Substitutions in a minibinder against Pseudoalteromonas lactoylglutathione lyase

The target, lactoylglutathione lyase from Pseudoalteromonas: MQVDDIPAFVPSKDYQQSQAFYKAFGFELTTVSEKLCLCESGECGFFLQDFYQPQLANNLMLQLSVLDIDEVYSQLHKLNDFNVKHSDITQQPWGKELNLCGPAGELWQIIEFF

The starting binder, 86 residues long: HLTPKQQRRAKQRVEFEERVKKLAKDSKDPESIAVLKDILENEDLMDKGFRAARYAFNSWKKSGNWSAMLQFIKNWHRIVKREEAQ

Predicted starting complex, target first:
């Protein structure tokens, strides 16, 4: 089997607000269609949809592996206008992590591995 | 320098642009020609079009379904131009 990519589909409650959040958080956004855009950082990416179902949004969990979690934490502190919530950084045996609840309720586990 | 994933993407980008050039050369529909020429004349628009289309491009290439590629590009271009006007 040869796989090109496995981008997740992330719902939005307010599509324009979610687009603004992910752009401010550091992703590069590319329109794909009327109700779909691609959010990329380097070679990684996911699709953001103009589509909302609470069972989907509230049960979606993704991992964001980062090189510098302290920098990410500082960035999140500056993003106060997007109705998102994040935890403090906690240390685990395998790395440092924090949790981010995105604008539609989607959960991101943000982790810097040792 | 470039990772294997970056190399594959760079190769796809070149192939995508070459296909856009060929569609522009082969198309007889004035609307399609105008859209494709706009993309060929604007590197930012070419890059964005590639990023939007790249997940489907390998499938179109394997199947030879270039008419599907053209319809995607025309619809995508219409959306992007509307966004620029707002």
């Amino acid at each position: 089997m040869q796989v090109d990519d496995i981008p997740a589909f992330v719902p939005s409650k307010d599509y324009q607000q979610s687009q603004a959040f992910y752009k401010a958080f550091g992703f590069e956004l590319t329109t794909v269609s009327e109700k779909l855009c691609l959010c990329e950082s380097g070679e990684c990416g996911f699709f953001l949809q103009d589509f909302y179902q609470p069972q989907l949004a509230n049960n979606l969990m993704l991992q964001l592996s980062v090189l510098d979690i302290d920098e990410v934490y500082s960035q999140l502190h500056k993003l106060n206008d997007f109705n998102v919530k994040h935890s403090d950084i906690t240390q685990q045996p395998w790395g440092k992590e924090l949790n981010l609840c995105g604008p539609a309720g989607e959960l991101w586990q943000i982790i810097e591995f040792f | 320098h470039l990772t294997p994933k970056q190399q594959r993407r760079a190769k796809q980008r070149v192939e995508f642009e070459e296909r856009v050039k060929k569609l522009a050369k082969d198309s007889k529909d004035p609307e399609s020609i105008a859209v494709l020429k706009d993309i060929l004349e604007n590197e930012d628009l070419m890059d964005k079009g590639f990023r939007a289309a790249r997940y489907a491009f390998n499938s179109w290439k394997k199947s030879g379904n270039w008419s599907a590629m053209l319809q995607f590009i025309k619809n995508w271009h219409r959306i992007v131009k509307r966004e620029e006007a707002q």

All structures and binding effects here are model predictions, and experiments might show something different.

Q: How does a mutant carrying K5R, R51L, Y55H and E83W compare with the starting design?

A: It scores far below it. In the starting binder, Lys5 hydrogen-bonds to the backbone of target Glu43, Arg51 forms salt bridges with target Glu28 and Glu40, Tyr55 lies in a mostly nonpolar patch, and Glu83 hydrogen-bonds to target Thr31. With all four replaced, the binder cannot be placed reliably, and no single substitution can be blamed.

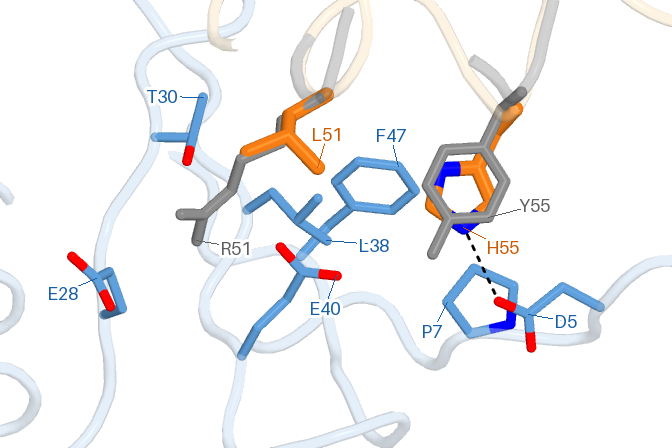
Y55H and R51L near target Asp5, Pro7, Glu28, Thr30, Leu38, Glu40 and Phe47, with old side chains gray, new ones orange and target residues blue. Throughout, dashed lines are the polar contacts of just the one model drawn; the text follows the consensus of the predictions, so the two can differ.

Q: What happens with R54A, in the binder's third helix?

A: This mutant comes out ahead in the prediction and becomes the best design so far. Binder Arg54 had a salt bridge with target Asp5, whereas alanine makes no lasting contact. In the binder's first helix, Arg8 gains a hydrogen bond to the backbone of target Asp4, and Arg9 switches its salt bridge from target Glu40 to Asp4. Removing the long side chain may let that helix settle against the acidic loop, so a salt bridge can be worth giving up.

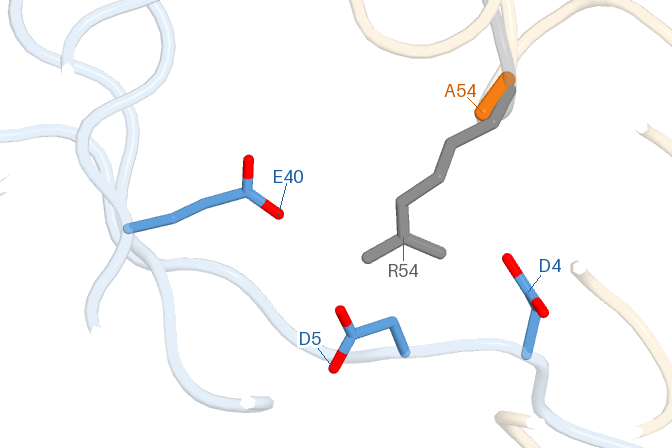
R54A with target Asp4, Asp5 and Glu40.

Q: With Ala54 carried forward, what does I39V do in the second helix?

A: It scores about level with the best design so far and is not kept. Neither isoleucine nor valine engages the target from here, so trimming one carbon probably matters little to the interface.

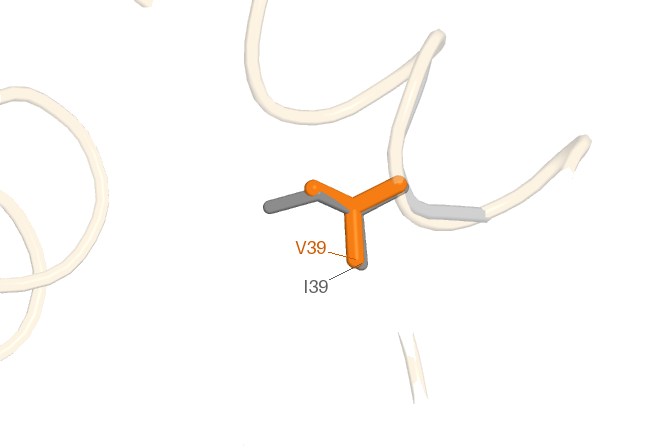
I39V, with no target residue near enough to be drawn.

Q: How does K5Q fare in the first helix?

A: The mutant is predicted to bind far more weakly. In the best design so far, binder Lys5 forms a salt bridge with target Asp5 as well as its hydrogen bond to the Glu43 backbone. Glutamine only grazes those residues, and binder Ile79 also loses contact with target Thr31. A shorter, neutral amide apparently cannot replace a positive charge between two acidic loops.

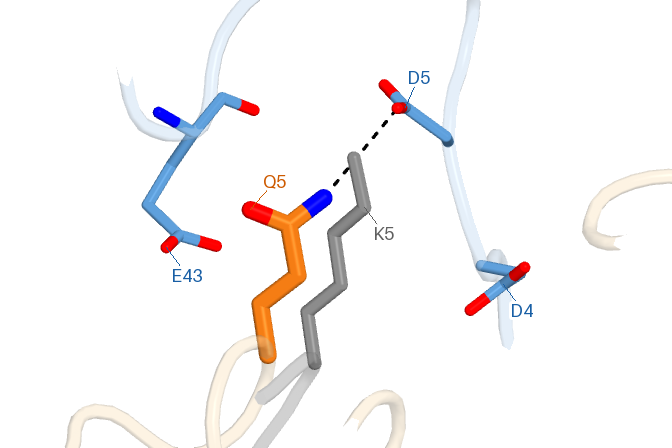
K5Q with target Asp4, Asp5 and Glu43.

Q: And K5H, at the same position?

A: Histidine is inferior by the score, though the drop is smaller than with glutamine. It merely brushes target Glu43, leaving neither the salt bridge nor the hydrogen bond, and binder Ile79 again loses target Thr31. Being short and mostly uncharged at neutral pH, histidine probably lacks both the reach and the charge of lysine.

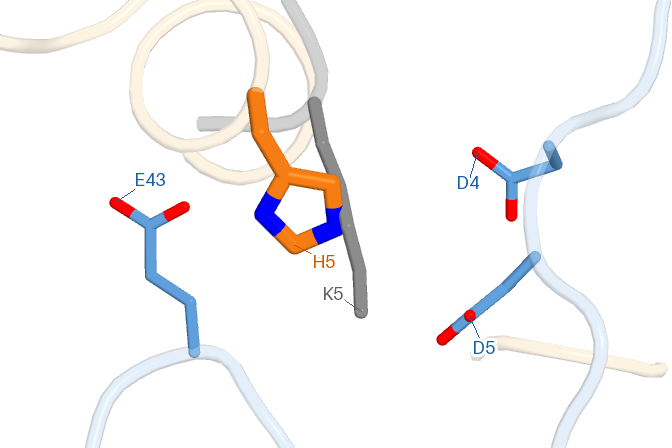
K5H with target Asp4, Asp5 and Glu43.

Q: What does Y55H do on its own?

A: It comes out behind in the prediction. Like tyrosine, the histidine hydrogen-bonds to target Asp5 and rests against Asp5, Pro7, Leu38 and Phe47. Nearby, target Glu43 trades a hydrogen bond from binder Gln6 for one from binder Thr3. These contacts do not readily explain the loss, but a smaller, more polar ring may cover the nonpolar patch less well.

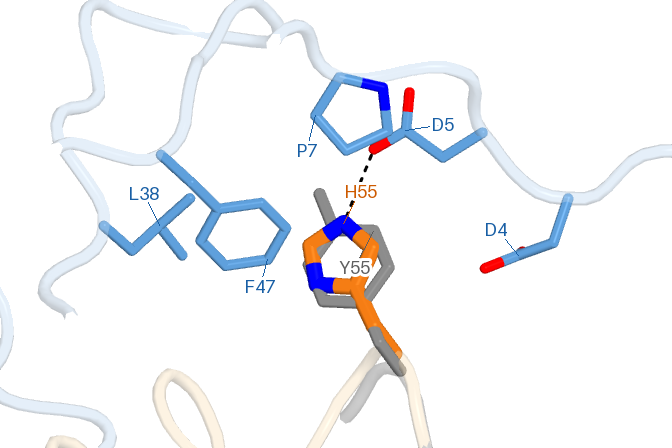
Y55H with target Asp4, Asp5, Pro7, Leu38 and Phe47.

Q: How about K5L, Q6N, R82S and E83I together?

A: The mutant falls far behind in the prediction, with no dependable placement on the target. Binder Lys5 and Gln6 had hydrogen-bonded to target Glu43, while in the fourth helix Arg82 paired with target Glu34 and Glu83 bonded to target Thr31. Altering polar contacts at both ends of the interface may be too much, though the individual effects cannot be separated.

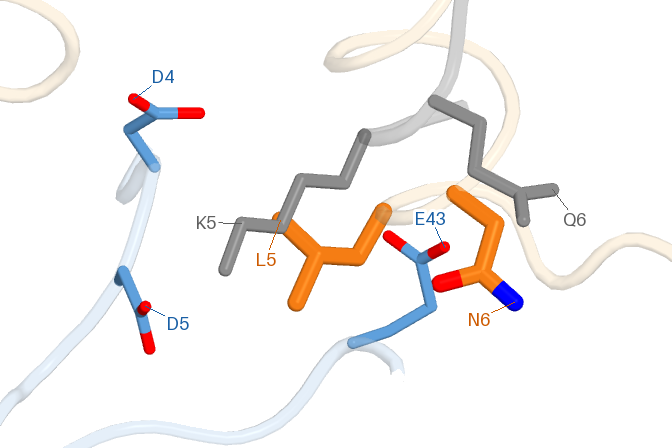
K5L and Q6N with target Asp4, Asp5 and Glu43.

Q: What comes of K5Y, Q6R, A52S and R82N?

A: This combination scores far below the best design so far, and its binding position is uncertain. It removes the charges that paired binder Lys5 with target Asp5 and binder Arg82 with target Glu34. It also adds a hydroxyl at binder position 52, beside target Thr30, Thr31 and Val32. Any positive charge gained at binder position 6 is evidently not enough to compensate.

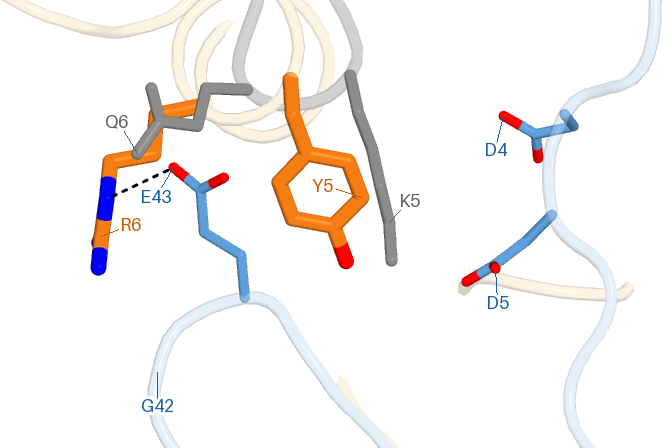
K5Y and Q6R with target Asp4, Asp5, Gly42 and Glu43.

Q: Where do R9E, R51M, F72N and R78K leave the design?

A: Far behind in the prediction, without a trustworthy complex. Binder Arg9 had paired with target Asp4, which a glutamate could repel, and binder Phe72 had covered target Val32, a nonpolar job ill suited to asparagine. Methionine cannot make the salt bridges of binder Arg51, while binder Arg78 had only skimmed target Glu34. Several causes are plausible, and none is isolated.

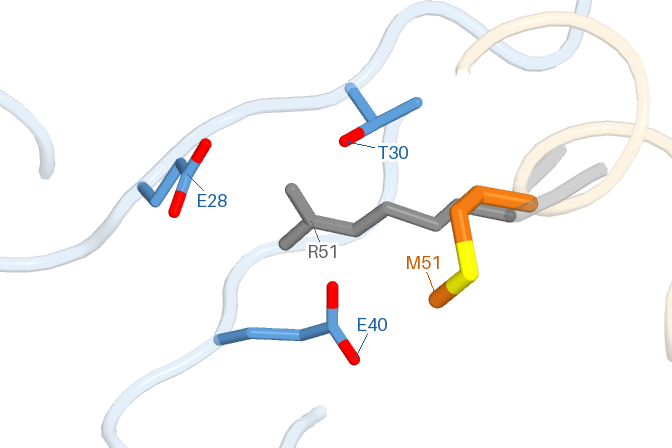
R51M with target Glu28, Thr30 and Glu40.

Q: What is the effect of Y55F with F72I?

A: The pair is far inferior by the score, and no reliable binding arrangement emerges. Phenylalanine lacks the hydroxyl that lets binder Tyr55 hydrogen-bond to target Asp5, and isoleucine replaces the flat ring against target Val32 with a branched chain. Either or both could be responsible, so keeping side chains hydrophobic is no guarantee of a fit.

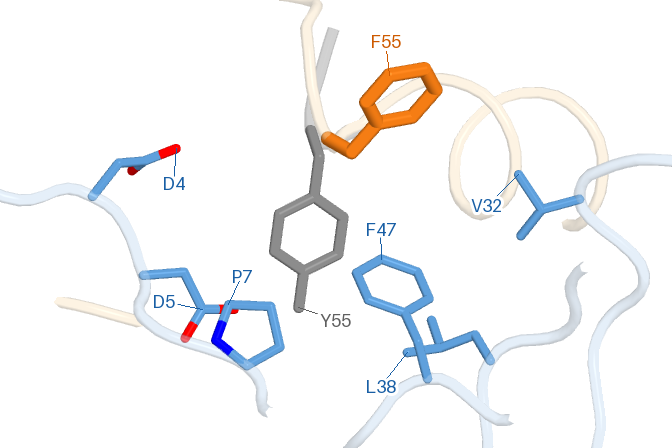
Y55F with target Asp4, Asp5, Pro7, Val32, Leu38 and Phe47.

Q: What happens when R8N and R9W are combined?

A: Predicted binding is much weaker. Both binder arginines had salt bridges with target Asp4, but Asn8 scarcely reaches it and Trp9 holds no contact with the target. Binder Thr3 and Lys5 gain contact with target Glu43, while binder Arg51 loses its bridge to target Glu28 and binder Ile79 loses target Thr31. The likely lesson is that Asp4 needs a positive partner.

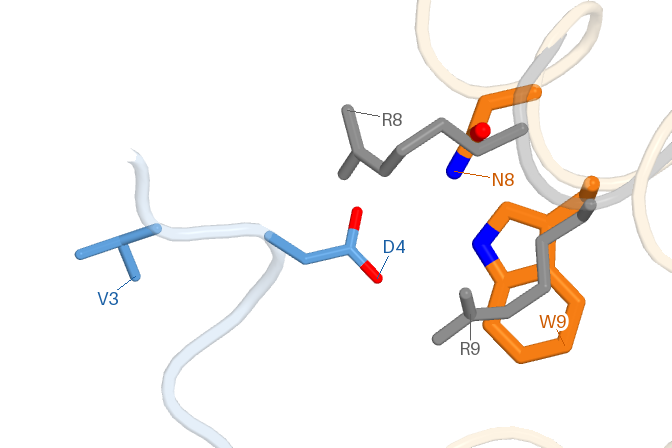
R8N and R9W with target Val3 and Asp4.

Q: How does E83L fare, near the end of the fourth helix?

A: It scores below the best design so far. Binder Glu83 both hydrogen-bonded to target Thr31 and lay against it, whereas leucine cannot make that bond and hardly meets the threonine. Binder Ile79 loses Thr31 too, and a new hydrogen bond from binder Thr3 to target Glu43 does not make up the difference. The polar contact may help hold this end of the helix down.

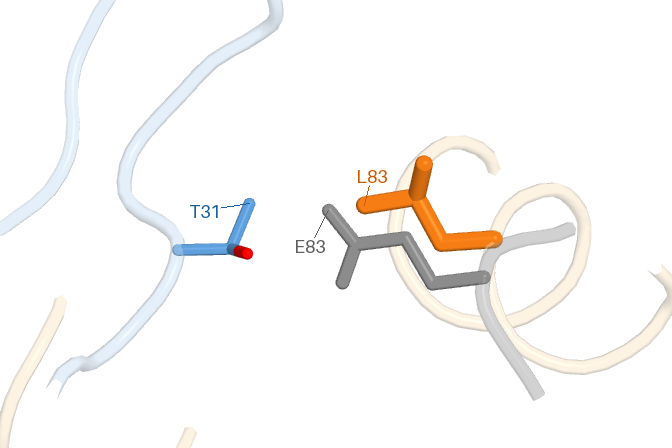
E83L with target Thr31.

Q: What about S59G together with I79V?

A: The mutant is superior by the score, and both substitutions are carried forward. Binder position 59, in the third helix, makes no persistent target contact as serine or glycine. Binder Val79 sits against target Thr31, Ser33 and Glu34, just as isoleucine did. The contacts do not explain the gain, and neither substitution can take the credit alone.

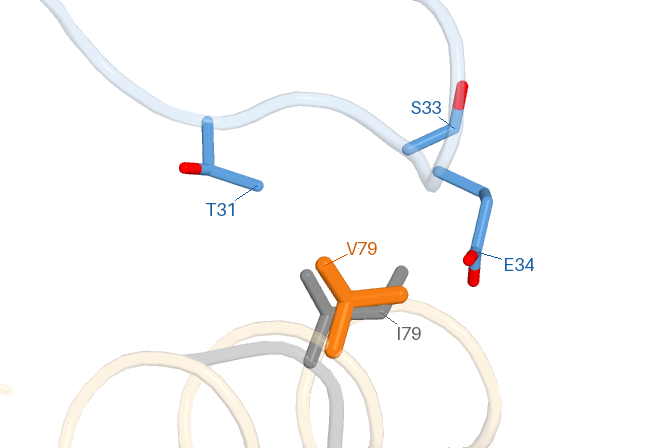
I79V with target Thr31, Ser33 and Glu34.

Q: What does S67G do in the fourth helix?

A: The prediction is essentially unchanged, and the binder keeps Ser67. Neither residue has a stable contact with the target, which fits the lack of effect.

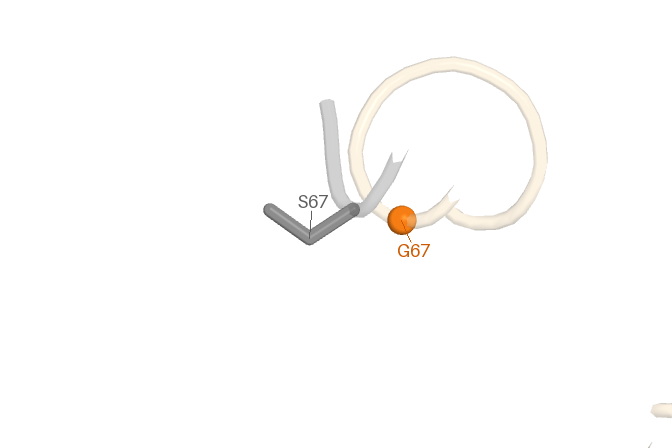
S67G, with no target residue near enough to be drawn.

Q: How does a mutant with R8Q, K48H, Y55K and F72L compare?

A: It scores far below the best design so far and cannot be positioned with confidence. Binder Arg8 loses the charge that paired with target Asp4, and the rings of binder Tyr55 and Phe72 vanish from the nonpolar surface formed by target Pro7, Val32, Leu38 and Phe47. Binder Lys48 had only slight contact with target Thr30. The other three substitutions are therefore the likelier causes.

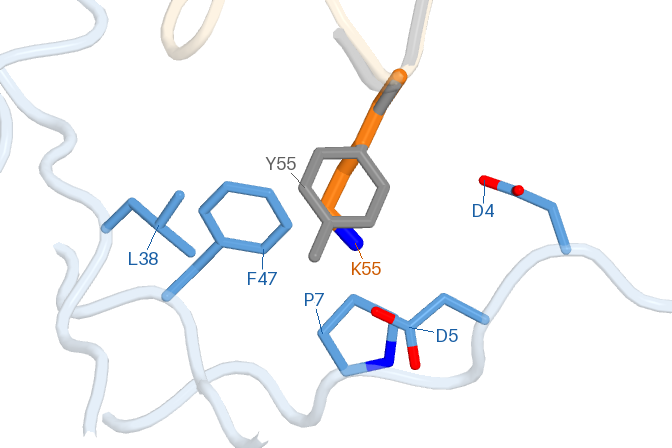
Y55K, laid onto the earlier design's pose, with target Asp4, Asp5, Pro7, Leu38 and Phe47.

Q: What results from T3S, Q6K, R51T and A56E?

A: This mutant is predicted to bind more tightly, and all four substitutions join the best design so far. Binder Ser3 keeps threonine's hydrogen bond to target Glu43, though not its close packing, while binder Lys6 lies against Glu43 without glutamine's hydrogen bond. Binder Thr51 gives up the salt bridges to target Glu28 and Glu40 and nestles against target Thr30. Binder position 56 makes no lasting target contact before or after, and binder Arg8 now also presses against target Asp4.

A compact residue may suit Thr30, and an extra lysine may suit the acidic loop, but neither idea is tested alone. The Arg51 salt bridges are at least dispensable in this combination.

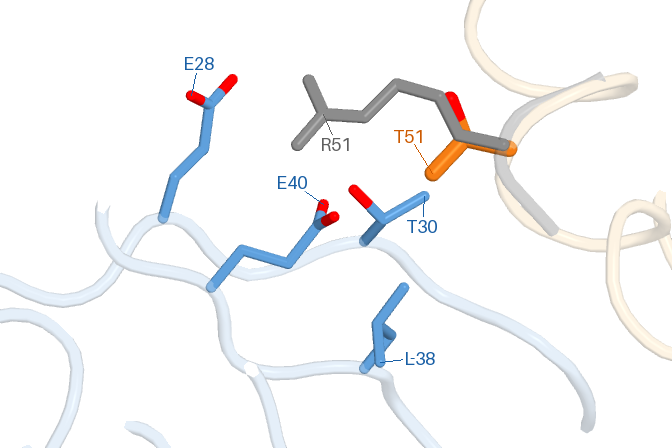
R51T with target Glu28, Thr30, Leu38 and Glu40.

Q: Building on that design, how does R8L fare?

A: It comes out behind in the prediction. Binder Arg8 lay along target Asp4 and formed a salt bridge with it, while leucine makes only glancing contact. Since binder Arg9 is retained, the result suggests that Arg8 makes its own contribution at this aspartate.

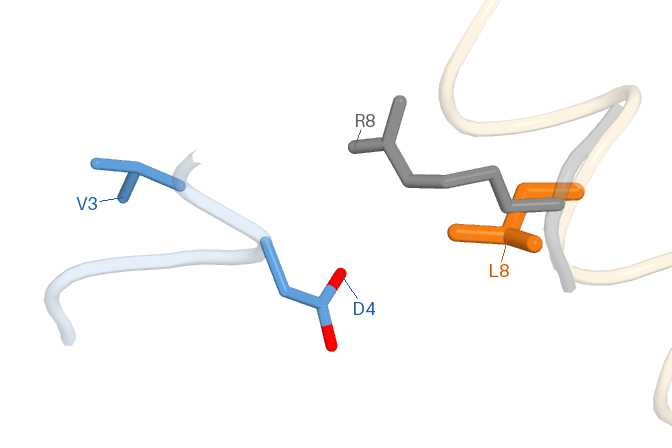
R8L with target Val3 and Asp4.

Q: What does A52L do in the third helix?

A: The mutant is far inferior by the score, and the binder no longer has a well-defined position on the target. Binder Ala52 only lightly contacts target Thr30, Thr31 and Val32. Leucine probably needs more room than this strand leaves, so a light contact need not mean there is space to fill.

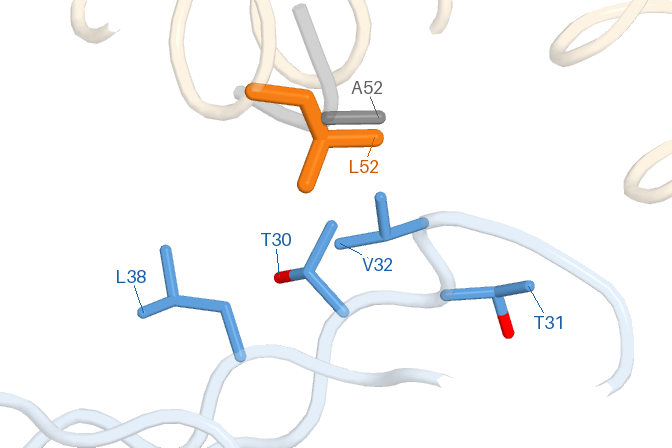
A52L with target Thr30, Thr31, Val32 and Leu38.

Q: What is the outcome of K5Y, F72Y, W76M and E83H?

A: The mutant is predicted to bind far more weakly, with no credible placement. Binder Trp76 had hydrogen-bonded to the backbone of target Thr31 and covered Thr31 and Val32, and methionine has no ring NH to donate. The mutant also removes the charge of binder Lys5, adds a hydroxyl to the ring facing target Val32 and replaces binder Glu83 at target Thr31. Their shares of the loss are unknown.

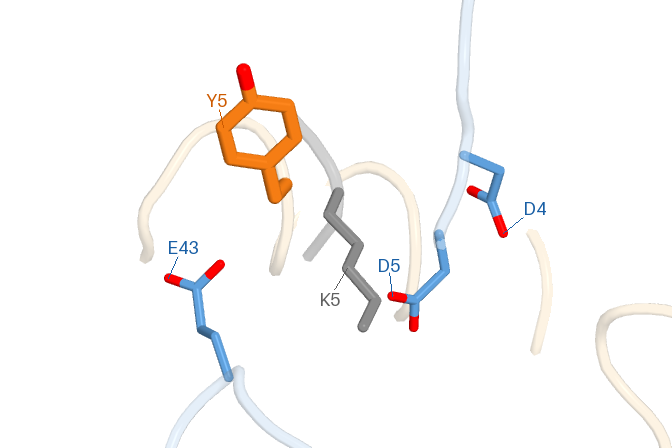
K5Y, laid onto the earlier design's pose, with target Asp4, Asp5 and Glu43.

The best design overall carries T3S, Q6K, R51T, R54A, A56E, S59G and I79V. It scores far above the starting design, and its interface is predicted with confidence.

Its sequence: HLSPKKQRRAKQRVEFEERVKKLAKDSKDPESIAVLKDILENEDLMDKGFTAAAYEFNGWKKSGNWSAMLQFIKNWHRVVKREEAQ

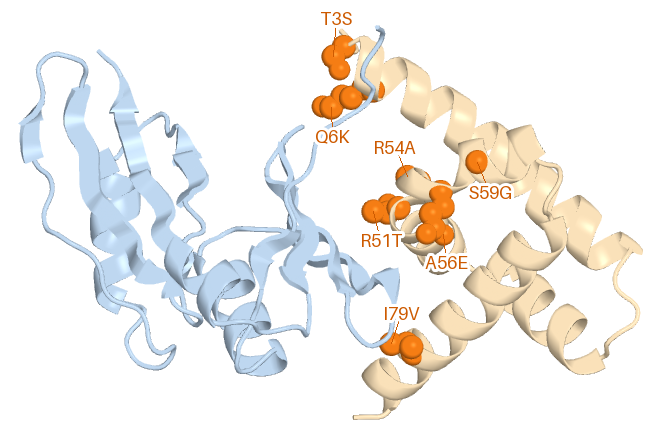
The whole final complex, with the target pale blue, the binder pale orange and side chains that differ from the start as orange spheres.

Against this target, the predictions favor long, positive side chains facing the acidic loops: binder Lys5 for target Asp5 and the Glu43 backbone, and binder Arg8 and Arg9 for target Asp4, with binder Ser3 and Lys6 beside target Glu43. They favor tyrosine at binder position 55, offering a ring to target Pro7, Leu38 and Phe47 and a hydrogen bond to Asp5. Small residues suit binder positions 52 and 54, and threonine serves at 51.

Along the target strand, the favored design sets binder Phe72 and Trp76 against Val32, Val79 and Val80 against Thr31, and Arg82 against Glu34, although these choices were not tested singly. Trp76 and Glu83 supply hydrogen bonds to Thr31. The predictions disfavor neutral replacements at binder positions 5 and 8, histidine at 55, bulk at 52 and leucine at 83, and they give no reason to keep a salt bridge merely because it is there.